# Fitting a minibinder to octopus Translin, swap by swap

A lone glutamate sits among the leucines on a largely helical patch of Translin from Octopus bimaculoides, the target for this 72-residue minibinder. All structures here were modeled, so every effect on binding is a prediction rather than a measurement.

Target sequence: MAHESDLTLMFASFQKYLDSEREIREKIREAVNDLEDTAREVLTLLQSIHQVENHERVPEICEKAKGYFSKIKEQYANIASKVPDNQFYRFHDHWRFVTQRLSFLAAFLFYLQYHGLICYEDTAEMLGLRVDRKHGFHLDLEDFLMGLLQLATELVSDKSC

Starting binder: SRRRRERLDELVRKLKDYIYELIRLIHEFEDSHSDHHDHHGPEHHKKLLIRMAETAEKIKDALKEIIREVRY

Backbone model:
């Protein structure tokens, strides 16, 4: 009797834990989807620069793209609010690829405005991400580097420029 | 020009190799740092940091060269 009651309580507790974990992942996925939609808008905007009719409009397009980054900061803060303390790397795969793309977009925007190469710290600042992994939601260095590779590909593509 | 495009293609290939090398070094450094059974000493970690810095410099140089070549 008490033995069966103890097992029932243990299984109920385990099930509650599994339900909580699934809910966390679902909330993260939803928040990441919003960020991915925003990243797609910025990508479409910046890639329009390759169209001949937009050659004179590069400053205008860059200002419009820059305006998205305050929203991106808010979206990362929202994702960060869903991630349990000290569990960044556990859930990192959810935002790994969008972060690589946004690192690329920040680098591309910087290139278009300043004709130079953005650094890691400025990329993190543009995205509203920390550089110190100990204290929060940070820019993963691998994601930044893969973003730079995407920049290089963009600059030489097309077939090109 | 075809020479410019060939130069750019080579720079991108080198950049890709350097980036993957740096990622490998980062993983090695993180593994040795977070493992409680790490038998490597401070000299090993210093050697990794030096190699990482050298590779990062190559990445920076390749990207700056790509930017310069695309501009002209």

A script chose the swaps, and each trial was built on and compared with the incumbent, the best design so far. Swaps always refer to the binder.

## Trial 1: Y20M + V70R

Y20M + V70R left predicted binding about the same. Methionine replaced a tyrosine in the binder's first helix, and arginine replaced a loop valine. Neither this variant nor the starting design could be placed reliably on Translin, leaving no contacts to compare. The start remained the incumbent.

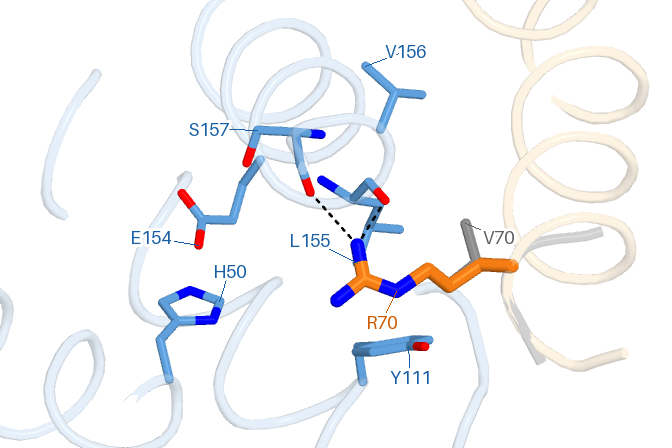
V70R, with the old side chain gray, the new one orange, and target residues including H50, Y111 and L155 blue. These views use one predicted model apiece and draw its polar contacts as dashes; a bond that most other predictions lack is treated as absent in the text.

## Trial 2: E28Q

E28Q scored about level with the start and was set aside. Removing this negative charge from the first helix left the binder's placement as uncertain as before.

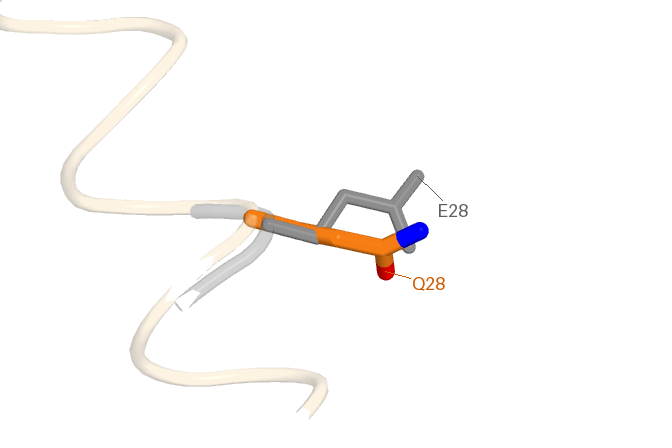
E28Q, with no target residue near enough to be drawn.

## Trial 3: H27R + L63F

H27R + L63F made a better predicted binder and became the incumbent. The design now took up a defined position. On its first helix, R27 lay against target E142 and formed a salt bridge with it. On its second, F63 nestled among target L117, L148, L151 and A152.

Both pairings made chemical sense, with opposite charges meeting at one spot and an aromatic ring covering nonpolar surface at the other. This trial alone could not divide the credit.

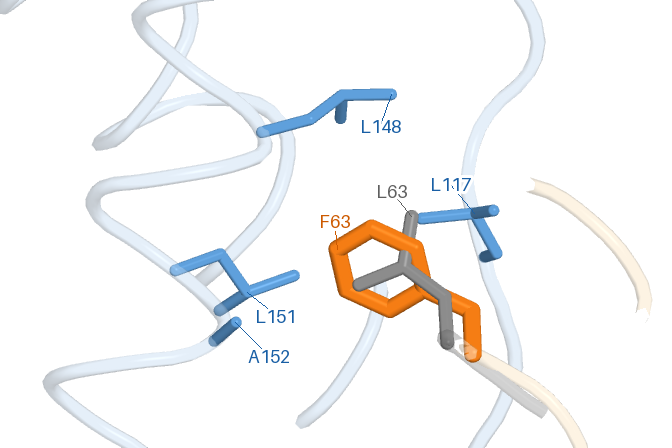
L63F beside target L117, L148, L151 and A152.

## Trial 4: R27K + V70I

R27K + V70I was predicted to diminish binding and was dropped. In the incumbent, R27 paired with target E142 and V70 touched target L155, but the variant had no dependable placement. Lysine keeps arginine's charge with less reach, while isoleucine adds bulk to valine. Either conservative change could have been responsible.

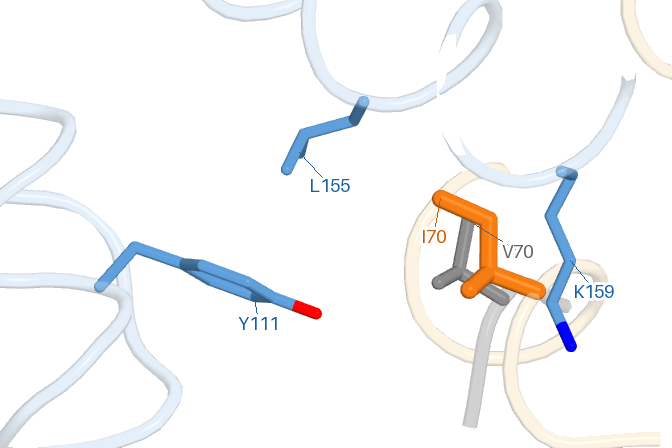
V70I with target Y111, L155 and K159.

## Trial 5: F63D

F63D scored far below the incumbent. The ring that had covered target L117, L148, L151 and A152 was gone, and the binder no longer settled into a clear position. A short, charged aspartate probably had little to offer this oily patch in return for shedding its water.

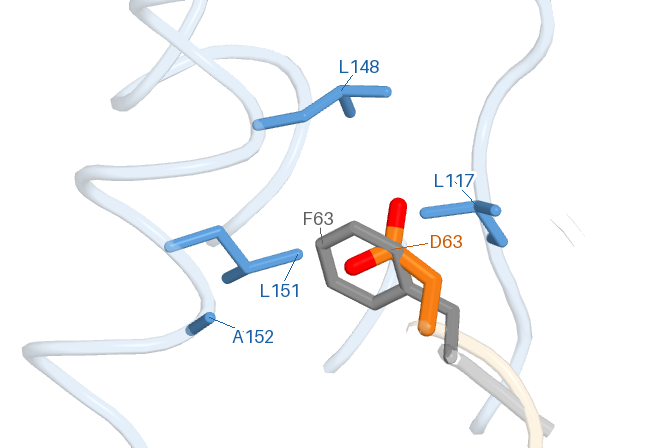
F63D with target L117, L148, L151 and A152.

## Trial 6: I19Q

The I19Q variant was predicted to bind worse. From the first helix, I19 had rested against target L145 and L149; with glutamine, the binder's position became uncertain. A polar amide was probably a poor partner for those leucines, and isoleucine stayed.

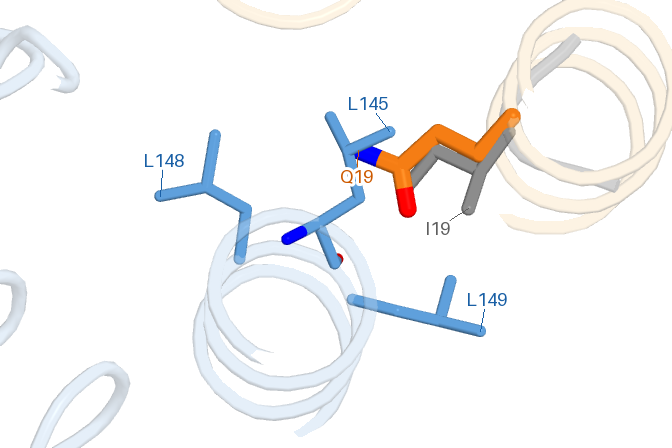
I19Q near target L145, L148 and L149.

## Trial 7: V12E

V12E was predicted to boost binding and was carried forward. Valine, on the first helix, had touched target A152 and V156. Glutamate kept the V156 contact and added a hydrogen bond to target T153, while binder Y20 picked up a contact with target L149.

An acid plausibly suited this spot because its carbon stem could lie along the target's valine while its tip reached the threonine hydroxyl.

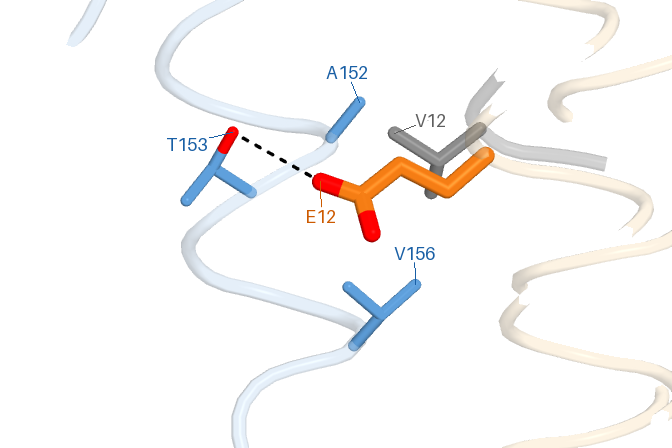
V12E alongside target A152, T153 and V156.

## Trial 8: I26M

I26M made little difference to predicted binding and was not kept. Isoleucine on the first helix had touched target L141, and the longer methionine reached L145 as well. However, binder Y20, I23 and R27 lost their packing against target L149, M146 and E142, respectively. The gain and losses may have canceled.

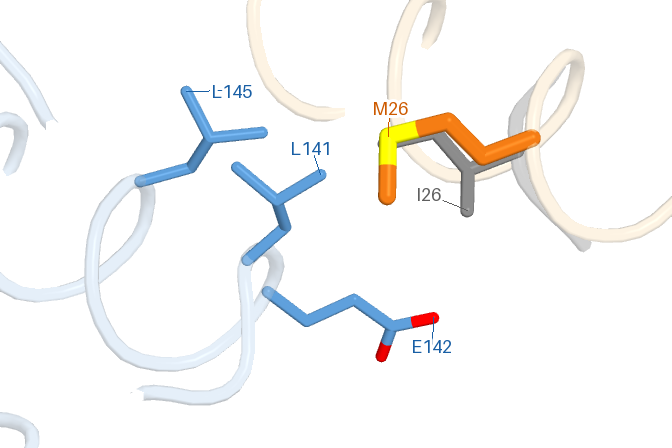
I26M with target L141, E142 and L145.

## Trial 9: I19K + Y20F

I19K + Y20F gave a far poorer predicted binder. In the incumbent, I19 met target L145, L148 and L149, and Y20 met target M146 and L149. The variant could not be positioned with confidence. Forcing a charge among leucines seemed the likelier cause, given the earlier glutamine result, but the loss of the tyrosine hydroxyl was never tested alone.

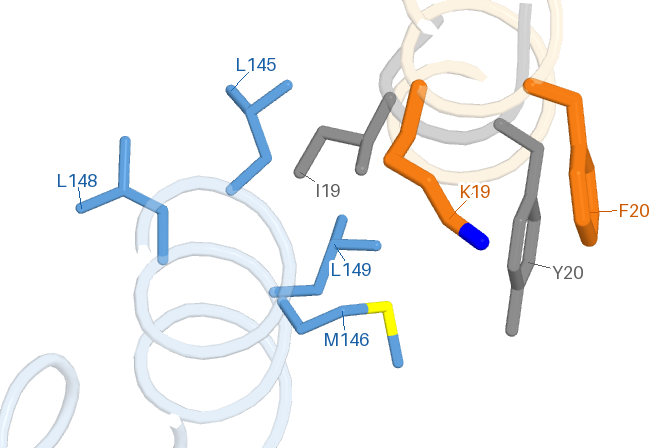
I19K + Y20F with target L145, M146, L148 and L149.

## Trial 10: R27S

R27S scored below the incumbent. Arginine had offered target E142 both close contact and a salt bridge, whereas the short, neutral serine only grazed it. This single swap suggested that arginine's reach and charge were useful, and R27 stayed.

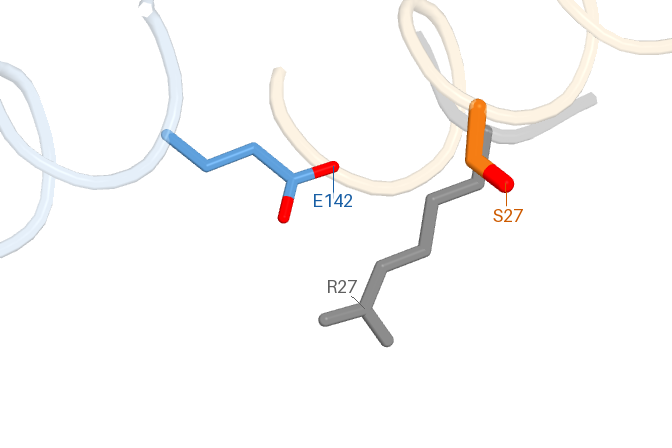
R27S and target E142.

## Trial 11: L15W + F63Q

With L15W + F63Q, the design was predicted to bind far worse. On the first helix, L15 had only brushed target A152, while F63 had occupied the nonpolar patch around target L148. No reliable arrangement emerged after the swaps. Glutamine probably suited that patch poorly, though the bulky tryptophan may also have crowded the interface.

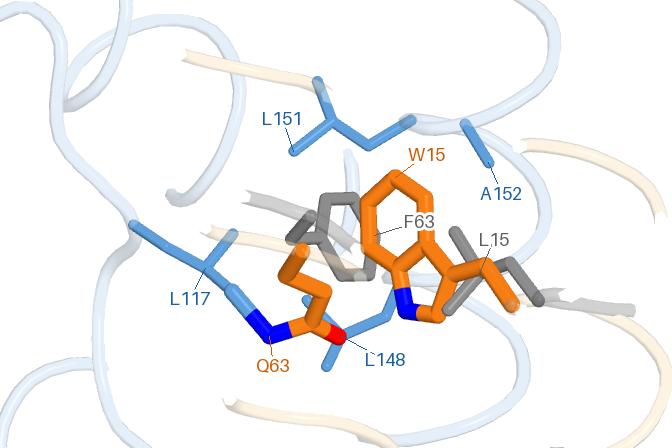
L15W + F63Q near target L117, L148, L151 and A152.

## Trial 12: F63L

F63L, a return to the starting residue, was predicted to diminish binding sharply. Leucine still touched target L117 and L148 but no longer reached L151 or A152. Other contacts shifted too: binder Y20 lost target L149, and target K159 now touched binder L8, formed a backbone hydrogen bond with V70 and sat near the like-charged R4.

Being hydrophobic was apparently not enough at position 63. The patch seemed to need the breadth of the ring, supporting a role for L63F in the earlier paired gain.

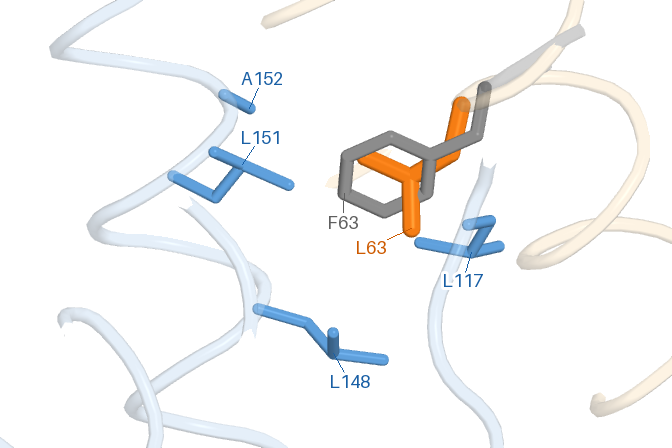
F63L beside target L117, L148, L151 and A152.

## Trial 13: F63Y + I66V

F63Y + I66V produced a poorer predicted binder. Tyrosine kept the contacts with target L117, L151 and A152, traded packing against L148 for L155, and hydrogen-bonded to the target backbone at L148 and A152. One turn along the binder's second helix, V66 touched target L155 just as isoleucine had. These contacts did not reveal which swap was costly.

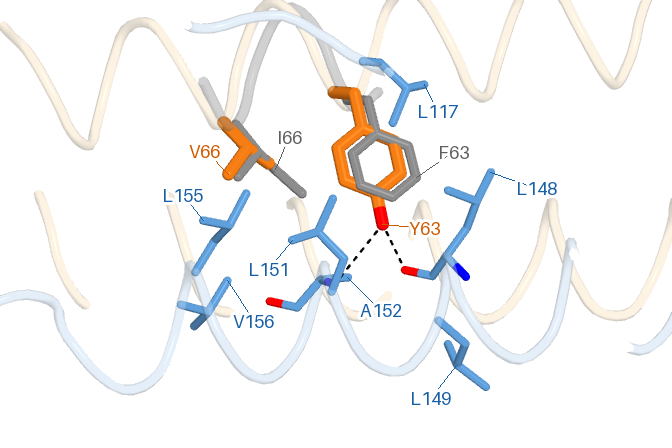
F63Y + I66V with target residues including L117, L148, L151, A152 and L155.

## Trial 14: F63Y

F63Y alone also scored below the incumbent, so this swap could lower predicted binding without I66V. Tyrosine retained all of phenylalanine's partners and added hydrogen bonds to the target backbone at L148 and A152, which left the loss unexplained by contacts. Perhaps burying a hydroxyl cost more than those bonds repaid. F63 stayed.

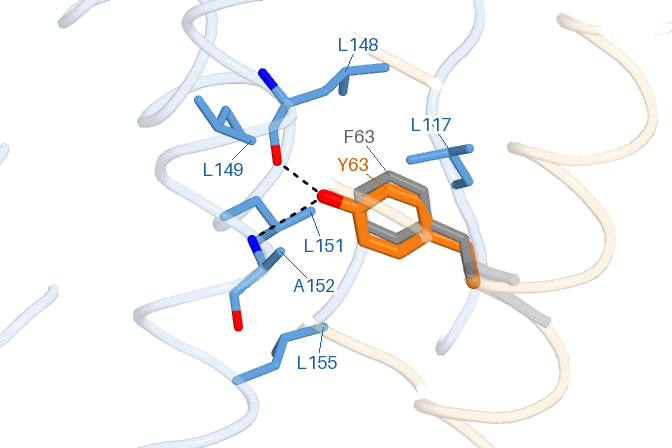
F63Y among target L117, L148, L149, L151, A152 and L155.

## Trial 15: K16E

K16E was neither a better nor a poorer predicted binder to any clear degree, and lysine was retained. Both side chains leaned from the first helix onto target L149. That contact probably depended on their carbon stems, with the charge at the tip mattering little.

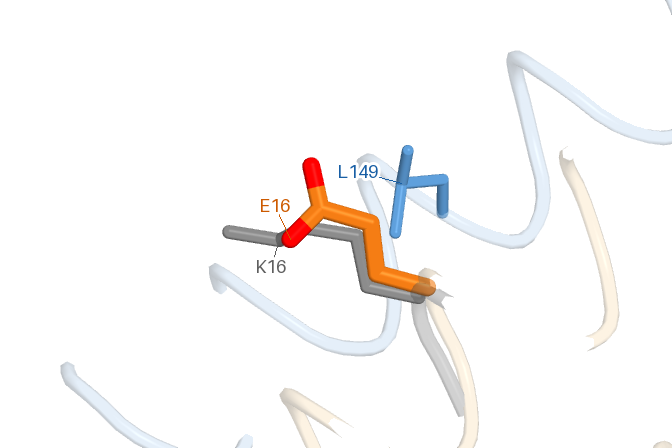
K16E next to target L149.

## Trial 16: I67F

I67F scored far above the incumbent and took its place. Isoleucine, on the second helix, had touched target Y111 and G116. Phenylalanine kept both and extended to target L117 and L155. The binder's last residue, Y72, also gained hydrogen bonds to target H55 and the backbone of target I49, plus one through its own backbone to target H115.

The larger ring appeared to bridge the target's loop and neighboring helices, and it may have helped seat the binder's tail.

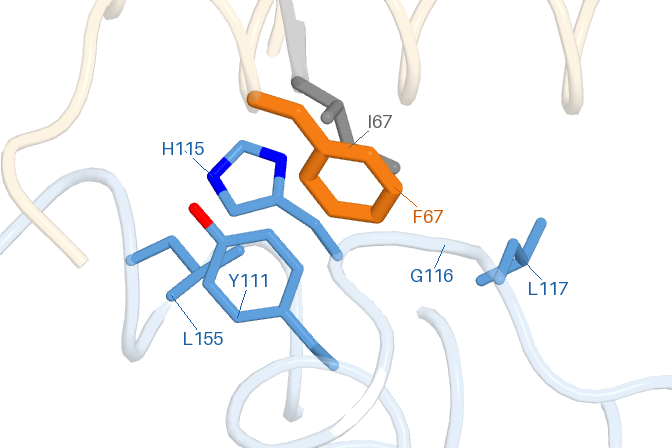
I67F with target Y111, H115, G116, L117 and L155.

## Trial 17: E30N + H33E

E30N + H33E, both in the first helix, left predicted binding essentially unchanged and was not adopted. Binder E30 had formed a salt bridge with target R133 while sitting near the like-charged target E142. Asparagine hydrogen-bonded to R133 instead, perhaps giving up attraction and repulsion in similar measure. Neither residue at position 33 made lasting contact with the target.

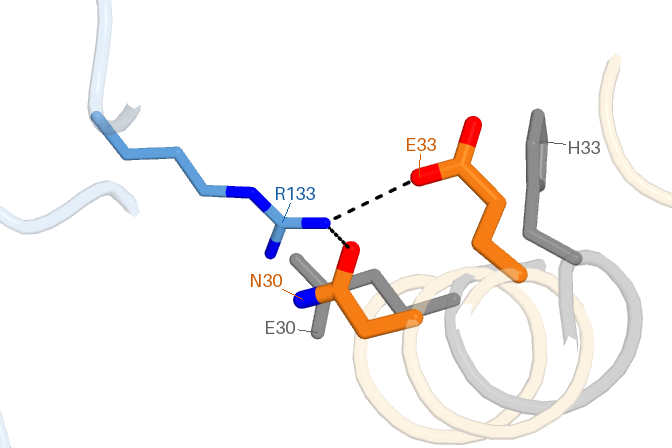
E30N + H33E with target R133.

## The final design: V12E + H27R + L63F + I67F

The best design came from trial 16. It was a far better predicted binder than the start, with a confidently modeled interface.

Final binder: SRRRRERLDELERKLKDYIYELIRLIREFEDSHSDHHDHHGPEHHKKLLIRMAETAEKIKDAFKEIFREVRY

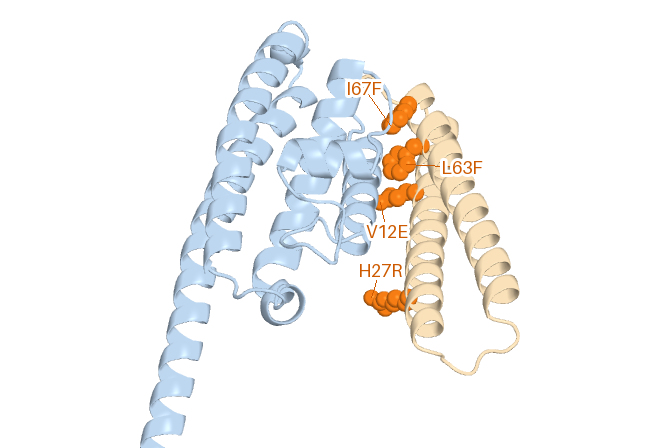
The whole final complex, with the target pale blue, the binder pale orange and the side chains that differ from the start as orange spheres.

## What Translin wants from a binder

The predictions favored phenylalanine at binder positions 63 and 67, covering the nonpolar surface around target L117. Position 63 was demanding: tyrosine scored below phenylalanine, and leucine and aspartate far below. Nearby, binder I66 and V70 covered target L155, while Y72 supplied hydrogen bonds from the tail.

Along the first helix, the favored design laid nonpolar I19, L22, I23 and I26 against the target stretch from L141 to L149, with binder Y20 on target M146. Charged side chains helped where they had partners, with glutamate at 12 reaching target T153 and arginine at 27 meeting target E142. The swaps tried at 16, 26, 30 and 33 made little difference.

The predictions argued against a polar side chain at 19, a short neutral one at 27, and a smaller or more polar one at 63, even when it brought extra hydrogen bonds.